Researcher: The target is a YdhG-like domain-containing protein, with this sequence: MKPNFLTFNGAVPRSPAIDAWFHQHPGELGAIAREWFEVMRAAGDEVLELLHDGCPVACFGDAPFGYVNVFTSHVNVGFFHGASLRDPAHLLQGDGRFMRHVKLKAGSPVNSAALAHLIEDAYAHIKSRVEHG

The starting nanobody, numbered sequentially along its chain, is: QVQLQESGGGLVQAGGSLRLSCAASGYISSRYARGWYRQAPGKEREFVAAIVGDTTTIYADSVKGRFTISRDNAKNTVYLQMNSLKPEDTAVYYCAAGGLRPERPAYWGQGTQVTVSS

In silico complex, binder last:
Amino acid sequence: MKPNFLTFNGAVPRSPAIDAWFHQHPGELGAIAREWFEVMRAAGDEVLELLHDGCPVACFGDAPFGYVNVFTSHVNVGFFHGASLRDPAHLLQGDGRFMRHVKLKAGSPVNSAALAHLIEDAYAHIKSRVEHG
Amino acid sequence: QVQLQESGGGLVQAGGSLRLSCAASGYISSRYARGWYRQAPGKEREFVAAIVGDTTTIYADSVKGRFTISRDNAKNTVYLQMNSLKPEDTAVYYCAAGGLRPERPAYWGQGTQVTVSS
């Protein structure tokens, strides 16, 4: 039976390509992206990762739940199934059918607990979908 | 088996400070967030602060700027420095490992009482 959700082949426990990606993004925005990707890595016991479409991606098995990307003036913390997540702090942006993101700028405050909770929820959501069909 | 043990709780006047410690016995995966939660009478247990990896810290808005989480890897110990304490900070404080919400951690301490008098 085919899964009803996006999957990527090749996720691993620790990707050298992601380590290299962070070295290629020094400065404040790269540090923000690295810190939030560490939160994705810590979202659960079974997080895997890969570099996909030029971004660090976090997965449960082959199923992605989160990514980070660095732009000229901000970092996106992205959620492949963001439309399905509860968002009581109203952090999520975007109009896509499934994907949402949170835009972070250097020096701007963020509700860090709410964003960390979104990341943990994204992991739990995809894990439940994978394990229960 | 991992055991978490809190210490440093007590009674303090409003505006005062306390430092809580959480020592762990045994191995905790480096992927686990280490953190603090609290439960006031009649309320649900709530997230206070966590440290992820070596330097990434996360705080509830109600404590940001007043509380600081840190770790000493050599002692396998996590600290919560609580400054500018308010009566509403009165709670049992629990240390935990392996999650960022009250229902997620794999390991819990037994709790330490913090009471802030007006």

Modeller: All the structures and outcomes here are computed predictions, and none is a laboratory measurement.

Researcher: The first mutant combines Tyr59Asp in the nanobody's CDR2 with Gly99Ala and Leu100Phe in CDR3. Tyr59 grazes the target's Ala113, and Gly99 its Glu120. Leu100 rests on Glu120, with backbone hydrogen bonds to that residue and His117.

Modeller: The combination is predicted to be very harmful, leaving no reliable pose. Phenylalanine may crowd the target's helix, but the damage cannot be assigned to one mutation.

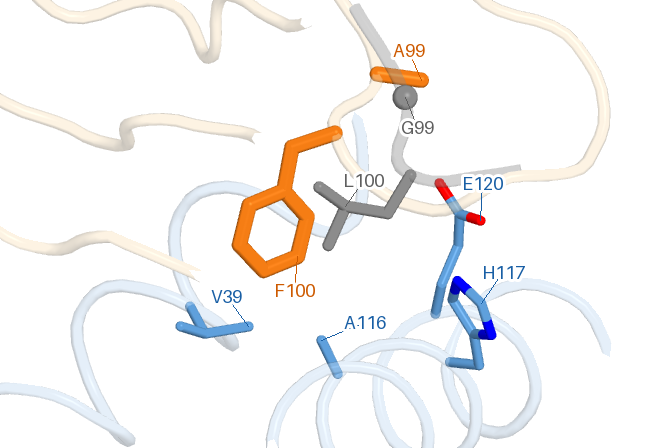
Leu100Phe and Gly99Ala near the target's His117 and Glu120, with old side chains gray, new ones orange and target residues blue. Throughout, dashed lines are the polar contacts of just the one model drawn; the text follows the consensus of the predictions, so the two can differ.

Researcher: What about Arg31Lys, Ile58Tyr, Tyr59Asn and Arg101Lys? In CDR1, Arg31 hydrogen-bonds to the target backbone at Pro13 and Arg41. Ile58 lies against Ser112, Ala113 and Ala116, and Tyr59 brushes Ala113. Arg101 leans on His117, makes a backbone hydrogen bond to Glu120 and forms a salt bridge with Asp121.

Modeller: These are predicted to be severely harmful, with no convincing placement. Lysine keeps arginine's charge but lacks its flat, branched hydrogen-bonding group, which could matter at either position.

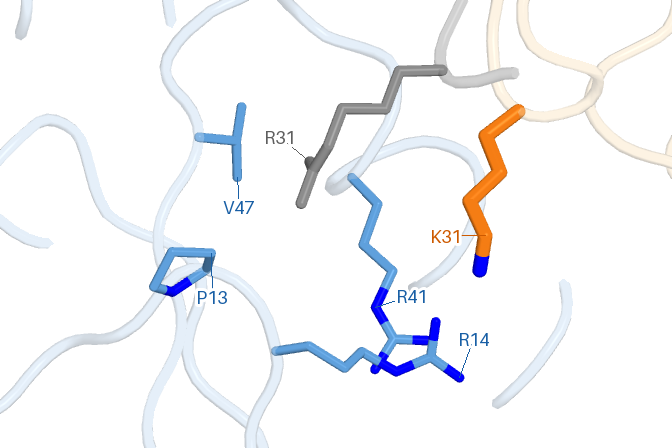
Arg31Lys with the target's Pro13, Arg41 and Val47.

Researcher: And Gly99Arg alone, replacing the glycine that skims the target's Glu120?

Modeller: Also predicted to be very harmful, and the nanobody finds no dependable position. Arginine would seem to suit the acidic surface, but perhaps the loop in its present form cannot accommodate it.

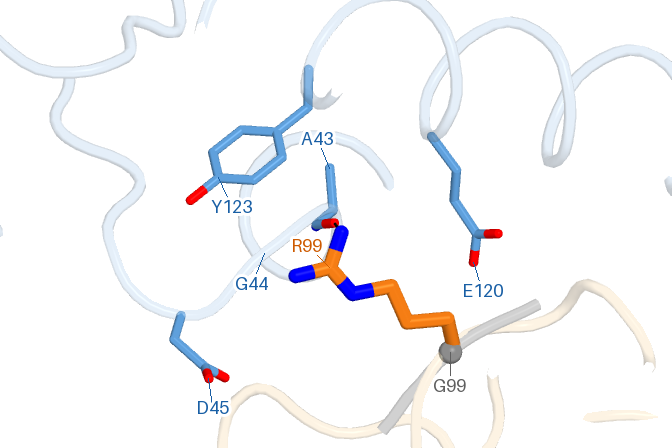
Gly99Arg with the target's Ala43, Asp45 and Glu120.

Researcher: Next is Leu100Ile, at the leucine that sits on the target's Glu120 and bonds through its backbone to His117 and Glu120.

Modeller: That is predicted to be helpful, and this mutant becomes the current lead. Ile100 keeps the packing and backbone bond with Glu120, loses the His117 bond and now touches Ala116. Branching closer to the backbone may fit the helix surface better and steady the loop.

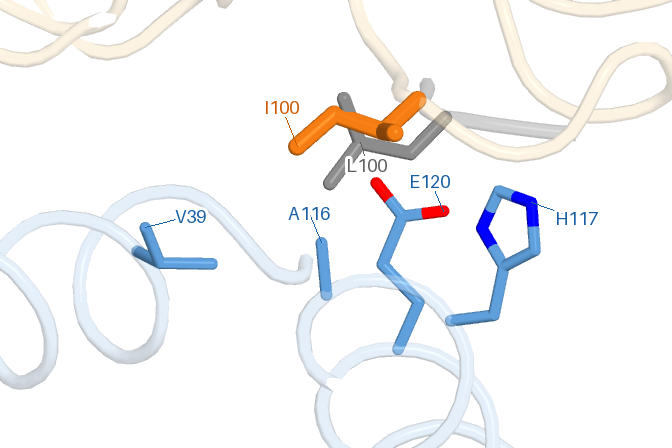
Leu100Ile with the target's Ala116, His117 and Glu120.

Researcher: How does Tyr59Phe fare? In the current lead, Tyr59 only brushes the target's Ser112 and Ala113.

Modeller: It is predicted to be harmless, with no real gain, so it is not kept. Phenylalanine makes the same faint contacts, suggesting that the hydroxyl contributes little.

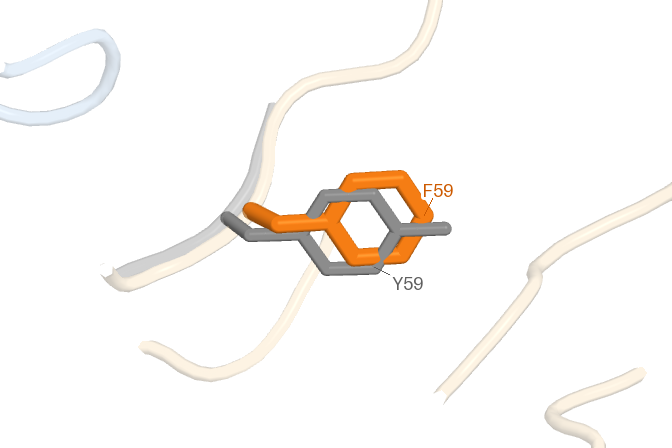
Tyr59Phe, with no target residue near enough to be drawn.

Researcher: Now take Gly99Arg, Arg104Tyr and Ala106Lys, all in CDR3. Gly99 grazes the target's Glu120, Arg104 forms salt bridges with Glu120 and Asp121, and Ala106 has no lasting contact.

Modeller: Together they are predicted to be neutral, and the current lead stays. Arg99 lies along Ala43, Gly44 and Glu120, bonds to the Ala43 backbone and pairs with Asp45. Tyr104 covers Glu120 and Ala124 and hydrogen-bonds to Asp121, while Lys106 finds no steady partner. The nanobody's Arg31 gains contact with Val47, but its Tyr32 loses a hydrogen bond to Asp45. Gains and losses may cancel, though Arg99 is evidently tolerated in this setting.

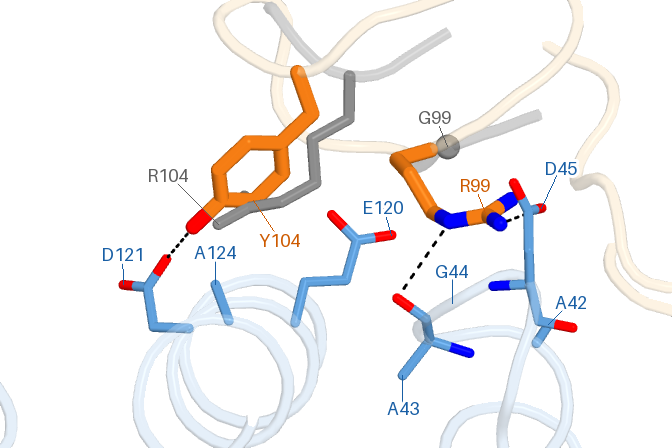
Gly99Arg and Arg104Tyr with the target's Asp45, Glu120, Asp121 and Ala124.

Researcher: What of Tyr32Glu, Ile58Gly, Arg101Asn and Arg104Phe? Tyr32 hydrogen-bonds to the target's Asp45, and Ile58 rests on Val39, Ser112 and Ala116. Both arginines pair with Asp121, and Arg104 also with Glu120.

Modeller: The set is predicted to be highly harmful, and no credible complex emerges. Removing positive charges and adding a negative one probably suits this acidic site poorly, and glycine gives up Ile58's packing.

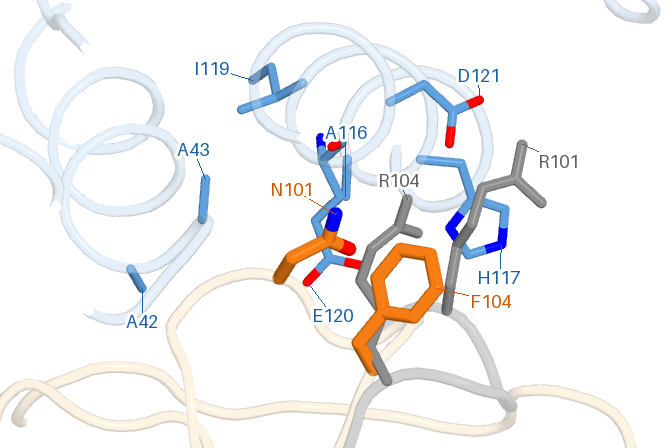
Arg104Phe and Arg101Asn with the target's His117, Glu120 and Asp121.

Researcher: Consider Arg31Trp, Val52Ile, Tyr59Thr and Arg101Ile. Arg31 bonds to the target backbone at Pro13, Arg41 and Val47. In CDR2, Val52 touches Glu38 and Tyr59 skims Ser112 and Ala113, while Arg101 holds His117, Glu120 and Asp121.

Modeller: This mutant is predicted to be very harmful too, with its pose left uncertain. Isoleucine cannot replace the salt bridge to Asp121, which is one plausible cause among several.

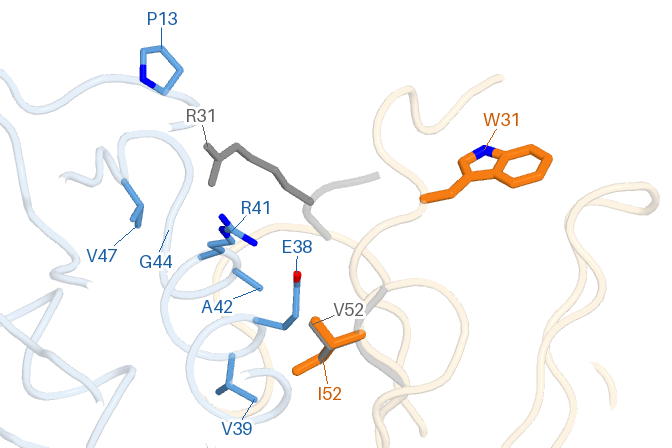
Arg31Trp and Val52Ile with the target's Pro13, Glu38 and Arg41.

Researcher: What does Arg104Tyr do by itself, at the arginine pairing with the target's Glu120 and Asp121?

Modeller: Alone it is predicted to be severely harmful, yielding no trustworthy pose. It was tolerated alongside Arg99 and Lys106, so the loop may need positive charge elsewhere when it gives up these salt bridges.

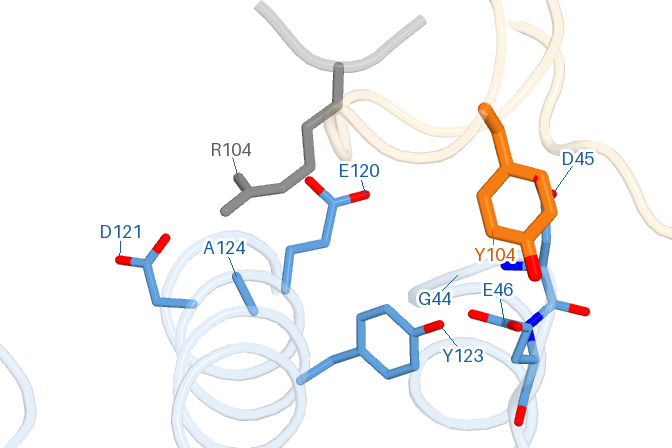
Arg104Tyr with the target's Glu120, Asp121 and Ala124.

Researcher: Suppose Tyr32His, Gly99Arg and Arg104Tyr come together. Tyr32 packs against and bonds to the target's Asp45, Gly99 skims Glu120, and Arg104 pairs with Glu120 and Asp121.

Modeller: The trio is predicted to be helpful and is carried forward as the current lead. Arg99 spans Ala43, Gly44 and Glu120 and forms a salt bridge with Asp45, which His32 only brushes. Tyr104 lies on Glu120 and Ala124 and bonds to Asp121. The nanobody's Arg31 trades its Pro13 bond for contact with Asp45, and Val52 leaves Glu38. Arg99 may replace the charge lost at position 104, while the smaller histidine may ease its access to Asp45.

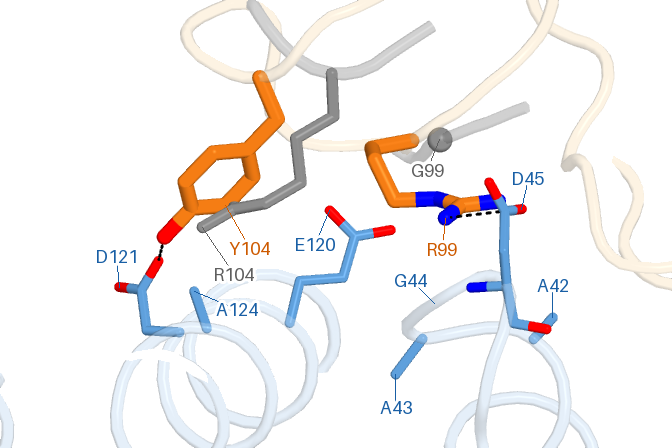
Arg104Tyr and Gly99Arg with the target's Ala43, Asp45, Glu120 and Asp121.

Researcher: Then Arg101Tyr? The arginine rests on the target's His117 and Asp121, with a salt bridge to Asp121 and a backbone bond to Glu120.

Modeller: It is predicted to be very harmful, although a pose persists. Tyr101 keeps the Glu120 bond, lies on Ala116 and His117, and bonds to the Ala113 backbone. On the nanobody, Arg31 regains Pro13, Val52 regains Glu38 and Glu103 bonds to His117. However, Arg31 leaves Asp45, Arg99 leaves Glu120 and Lys64 loses a bond to the Val110 backbone. The new contacts apparently cannot make up for the missing Asp121 salt bridge.

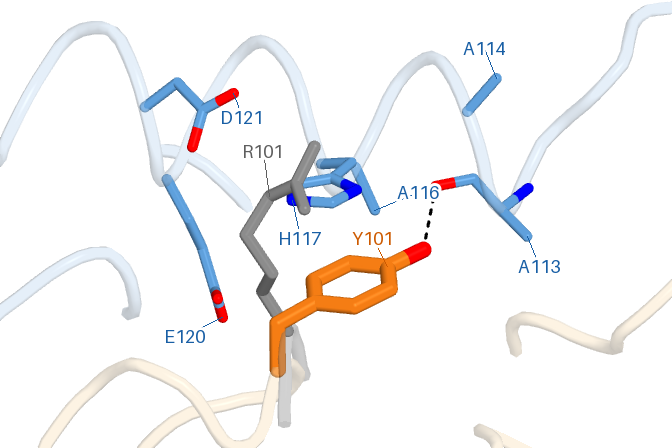
Arg101Tyr with the target's Ala113, His117, Glu120 and Asp121.

Researcher: Next come Ser29Asp in CDR1 and Pro102Glu, Pro105Val and Ala106Lys in CDR3. None of the old residues touches the target consistently.

Modeller: This group is predicted to be helpful, giving a new current lead. Lys106 forms a salt bridge with Asp45, while the other three stay clear of the target. The nanobody's His32 settles against Ala42 and Asp45 and bonds to the Gly44 backbone, as Arg31 lets go of Arg41, Asp45 and Val47. Lys106 found no partner earlier, so replacing the prolines may help it reach, though no mutation here is isolated.

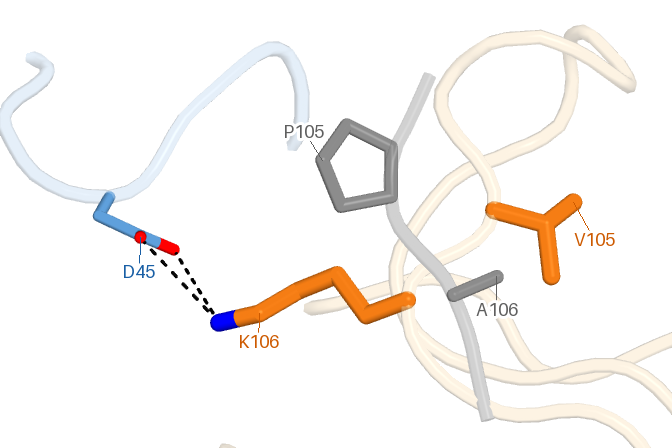
Ala106Lys and Pro105Val with the target's Asp45.

Researcher: And Thr56Tyr, in CDR2, where the threonine touches the target's Glu35?

Modeller: The larger residue is predicted to be harmful, so Thr56 stays. Tyrosine keeps Glu35 and adds Trp36 and Val39. These extra contacts do not explain the decline.

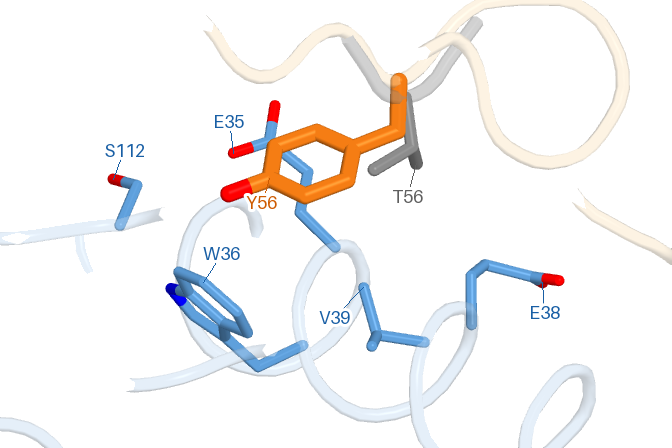
Thr56Tyr with the target's Glu35, Trp36 and Val39.

Researcher: What about Arg31Trp, Gly98Leu, Ile100Leu and Arg101Tyr? Arg31 and Gly98 graze the target's Ala42, Ile100 sits on Ala116 and Glu120, and Arg101 pairs with Asp121.

Modeller: They are predicted to be extremely harmful, with no settled arrangement. The set reverses the useful isoleucine mutation and includes Arg101Tyr, which was already costly alone.

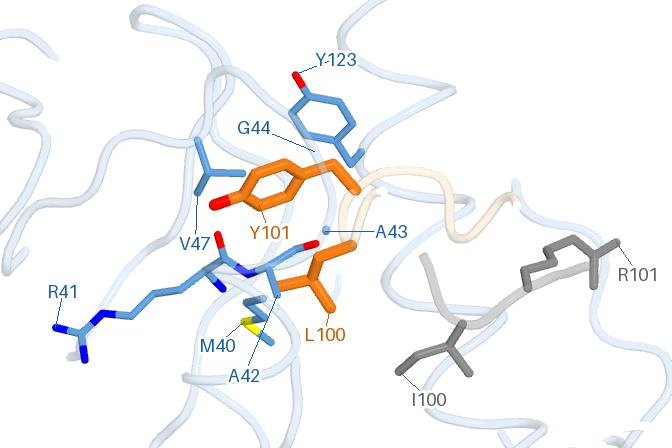
Arg101Tyr and Ile100Leu with the target's Ala42, Ala43 and Tyr123.

Researcher: Take Ser30Asp, His32Tyr, Val105Pro and Lys106Ala. Ser30 and Val105 make no steady contact, His32 engages the target's Ala42, Gly44 and Asp45, and Lys106 pairs with Asp45.

Modeller: The result is predicted to be very harmful, and the pose becomes unreliable. Three of these restore starting residues, which suggests that the rebuilt contacts around Asp45 matter, although the added aspartate could share the blame.

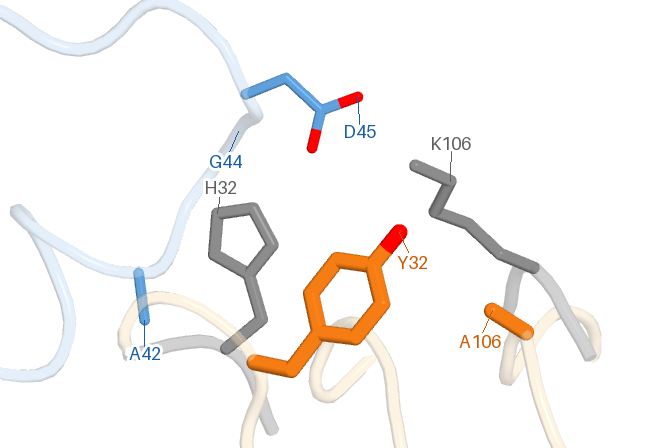
His32Tyr and Lys106Ala with the target's Ala42, Gly44 and Asp45.

Researcher: How about Ile58Val, Arg99Asn, Arg101Lys and Tyr104Trp? Ile58 touches the target's Ser112, Arg99 pairs with Asp45 and Arg101 with Asp121. Tyr104 bonds to Asp121 and covers Glu120 and Ala124.

Modeller: Jointly they are predicted to be highly harmful, without a well-defined complex. Asparagine lacks arginine's reach and charge, and tryptophan lacks tyrosine's hydroxyl, so both acidic anchors are probably disturbed.

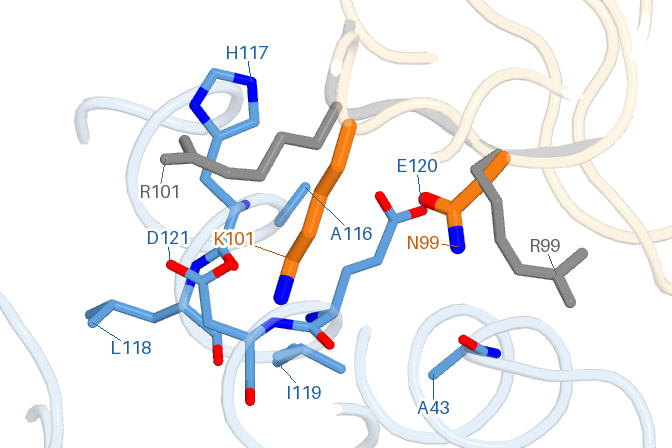
Arg99Asn and Arg101Lys with the target's Ala43, His117, Glu120 and Asp121.

Researcher: And His32Tyr, Thr56Arg and Arg99Val? His32 contacts the target's Ala42, Gly44 and Asp45, Thr56 touches Glu35, and Arg99 stretches across Ala43, Gly44, Asp45 and Glu120.

Modeller: This mutant is predicted to be severely harmful, with no secure docking position. Valine can neither span that stretch nor pair with Asp45, though the other mutations may contribute.

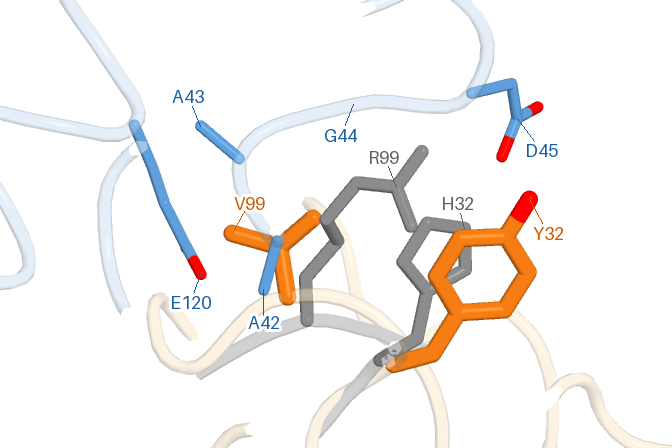
Arg99Val and His32Tyr with the target's Ala43, Gly44, Asp45 and Glu120.

Researcher: What happens with Ile58Arg, where the isoleucine rests on the target's Ser112?

Modeller: Even alone, it is predicted to be very harmful, and no reliable pose remains. A long, charged side chain probably fits poorly against this patch of small, uncharged residues.

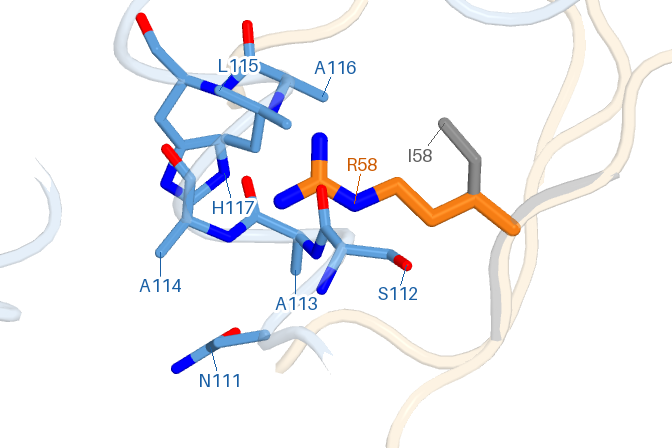
Ile58Arg with the target's Ser112, Ala113 and Ala116.

Researcher: Which design comes out best overall?

Modeller: The current lead, which carries Ser29Asp, Tyr32His, Gly99Arg, Leu100Ile, Pro102Glu, Arg104Tyr, Pro105Val and Ala106Lys. It is predicted to be far better than the start, with a confidently modelled interface. Its sequence is: QVQLQESGGGLVQAGGSLRLSCAASGYIDSRHARGWYRQAPGKEREFVAAIVGDTTTIYADSVKGRFTISRDNAKNTVYLQMNSLKPEDTAVYYCAAGRIREEYVKYWGQGTQVTVSS

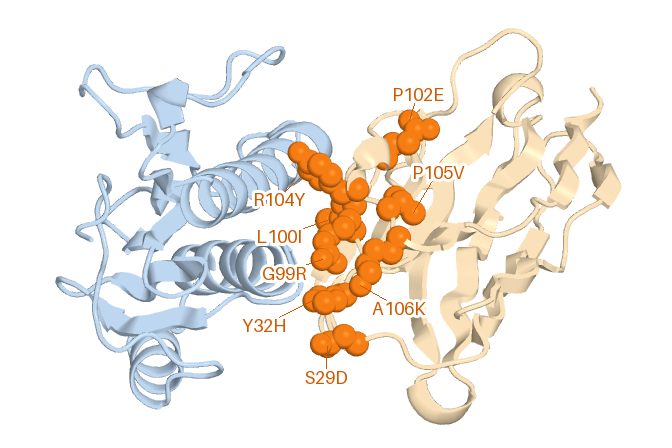
The final complex, with the target pale blue, the nanobody pale orange and side chains that differ from the start as orange spheres.

Researcher: So what does this target want from a binder?

Modeller: The predictions favor a CDR3 that brings positive charge to the target's acidic residues, with Arg101 facing Asp121, and Arg99 and Lys106 facing Asp45. Branched, hydrophobic Ile100 suits Ala116 and Glu120. Tyr104 offers a ring for Glu120 and Ala124 and a hydroxyl for Asp121, but it is tolerated only in designs that also have Arg99. Around this core, the modelled interface uses His32 beside Ala42, Gly44 and Asp45, small Thr56 at Glu35, and hydrophobic Ile58 and framework Phe47 at Ser112 and Ala113.

The predictions argue against replacing Arg101, stripping positive charge from CDR3, or placing tyrosine at 56 or arginine at 58. They also favor judging positions 99 and 104 together, since mutations that were harmful separately belong to the best design.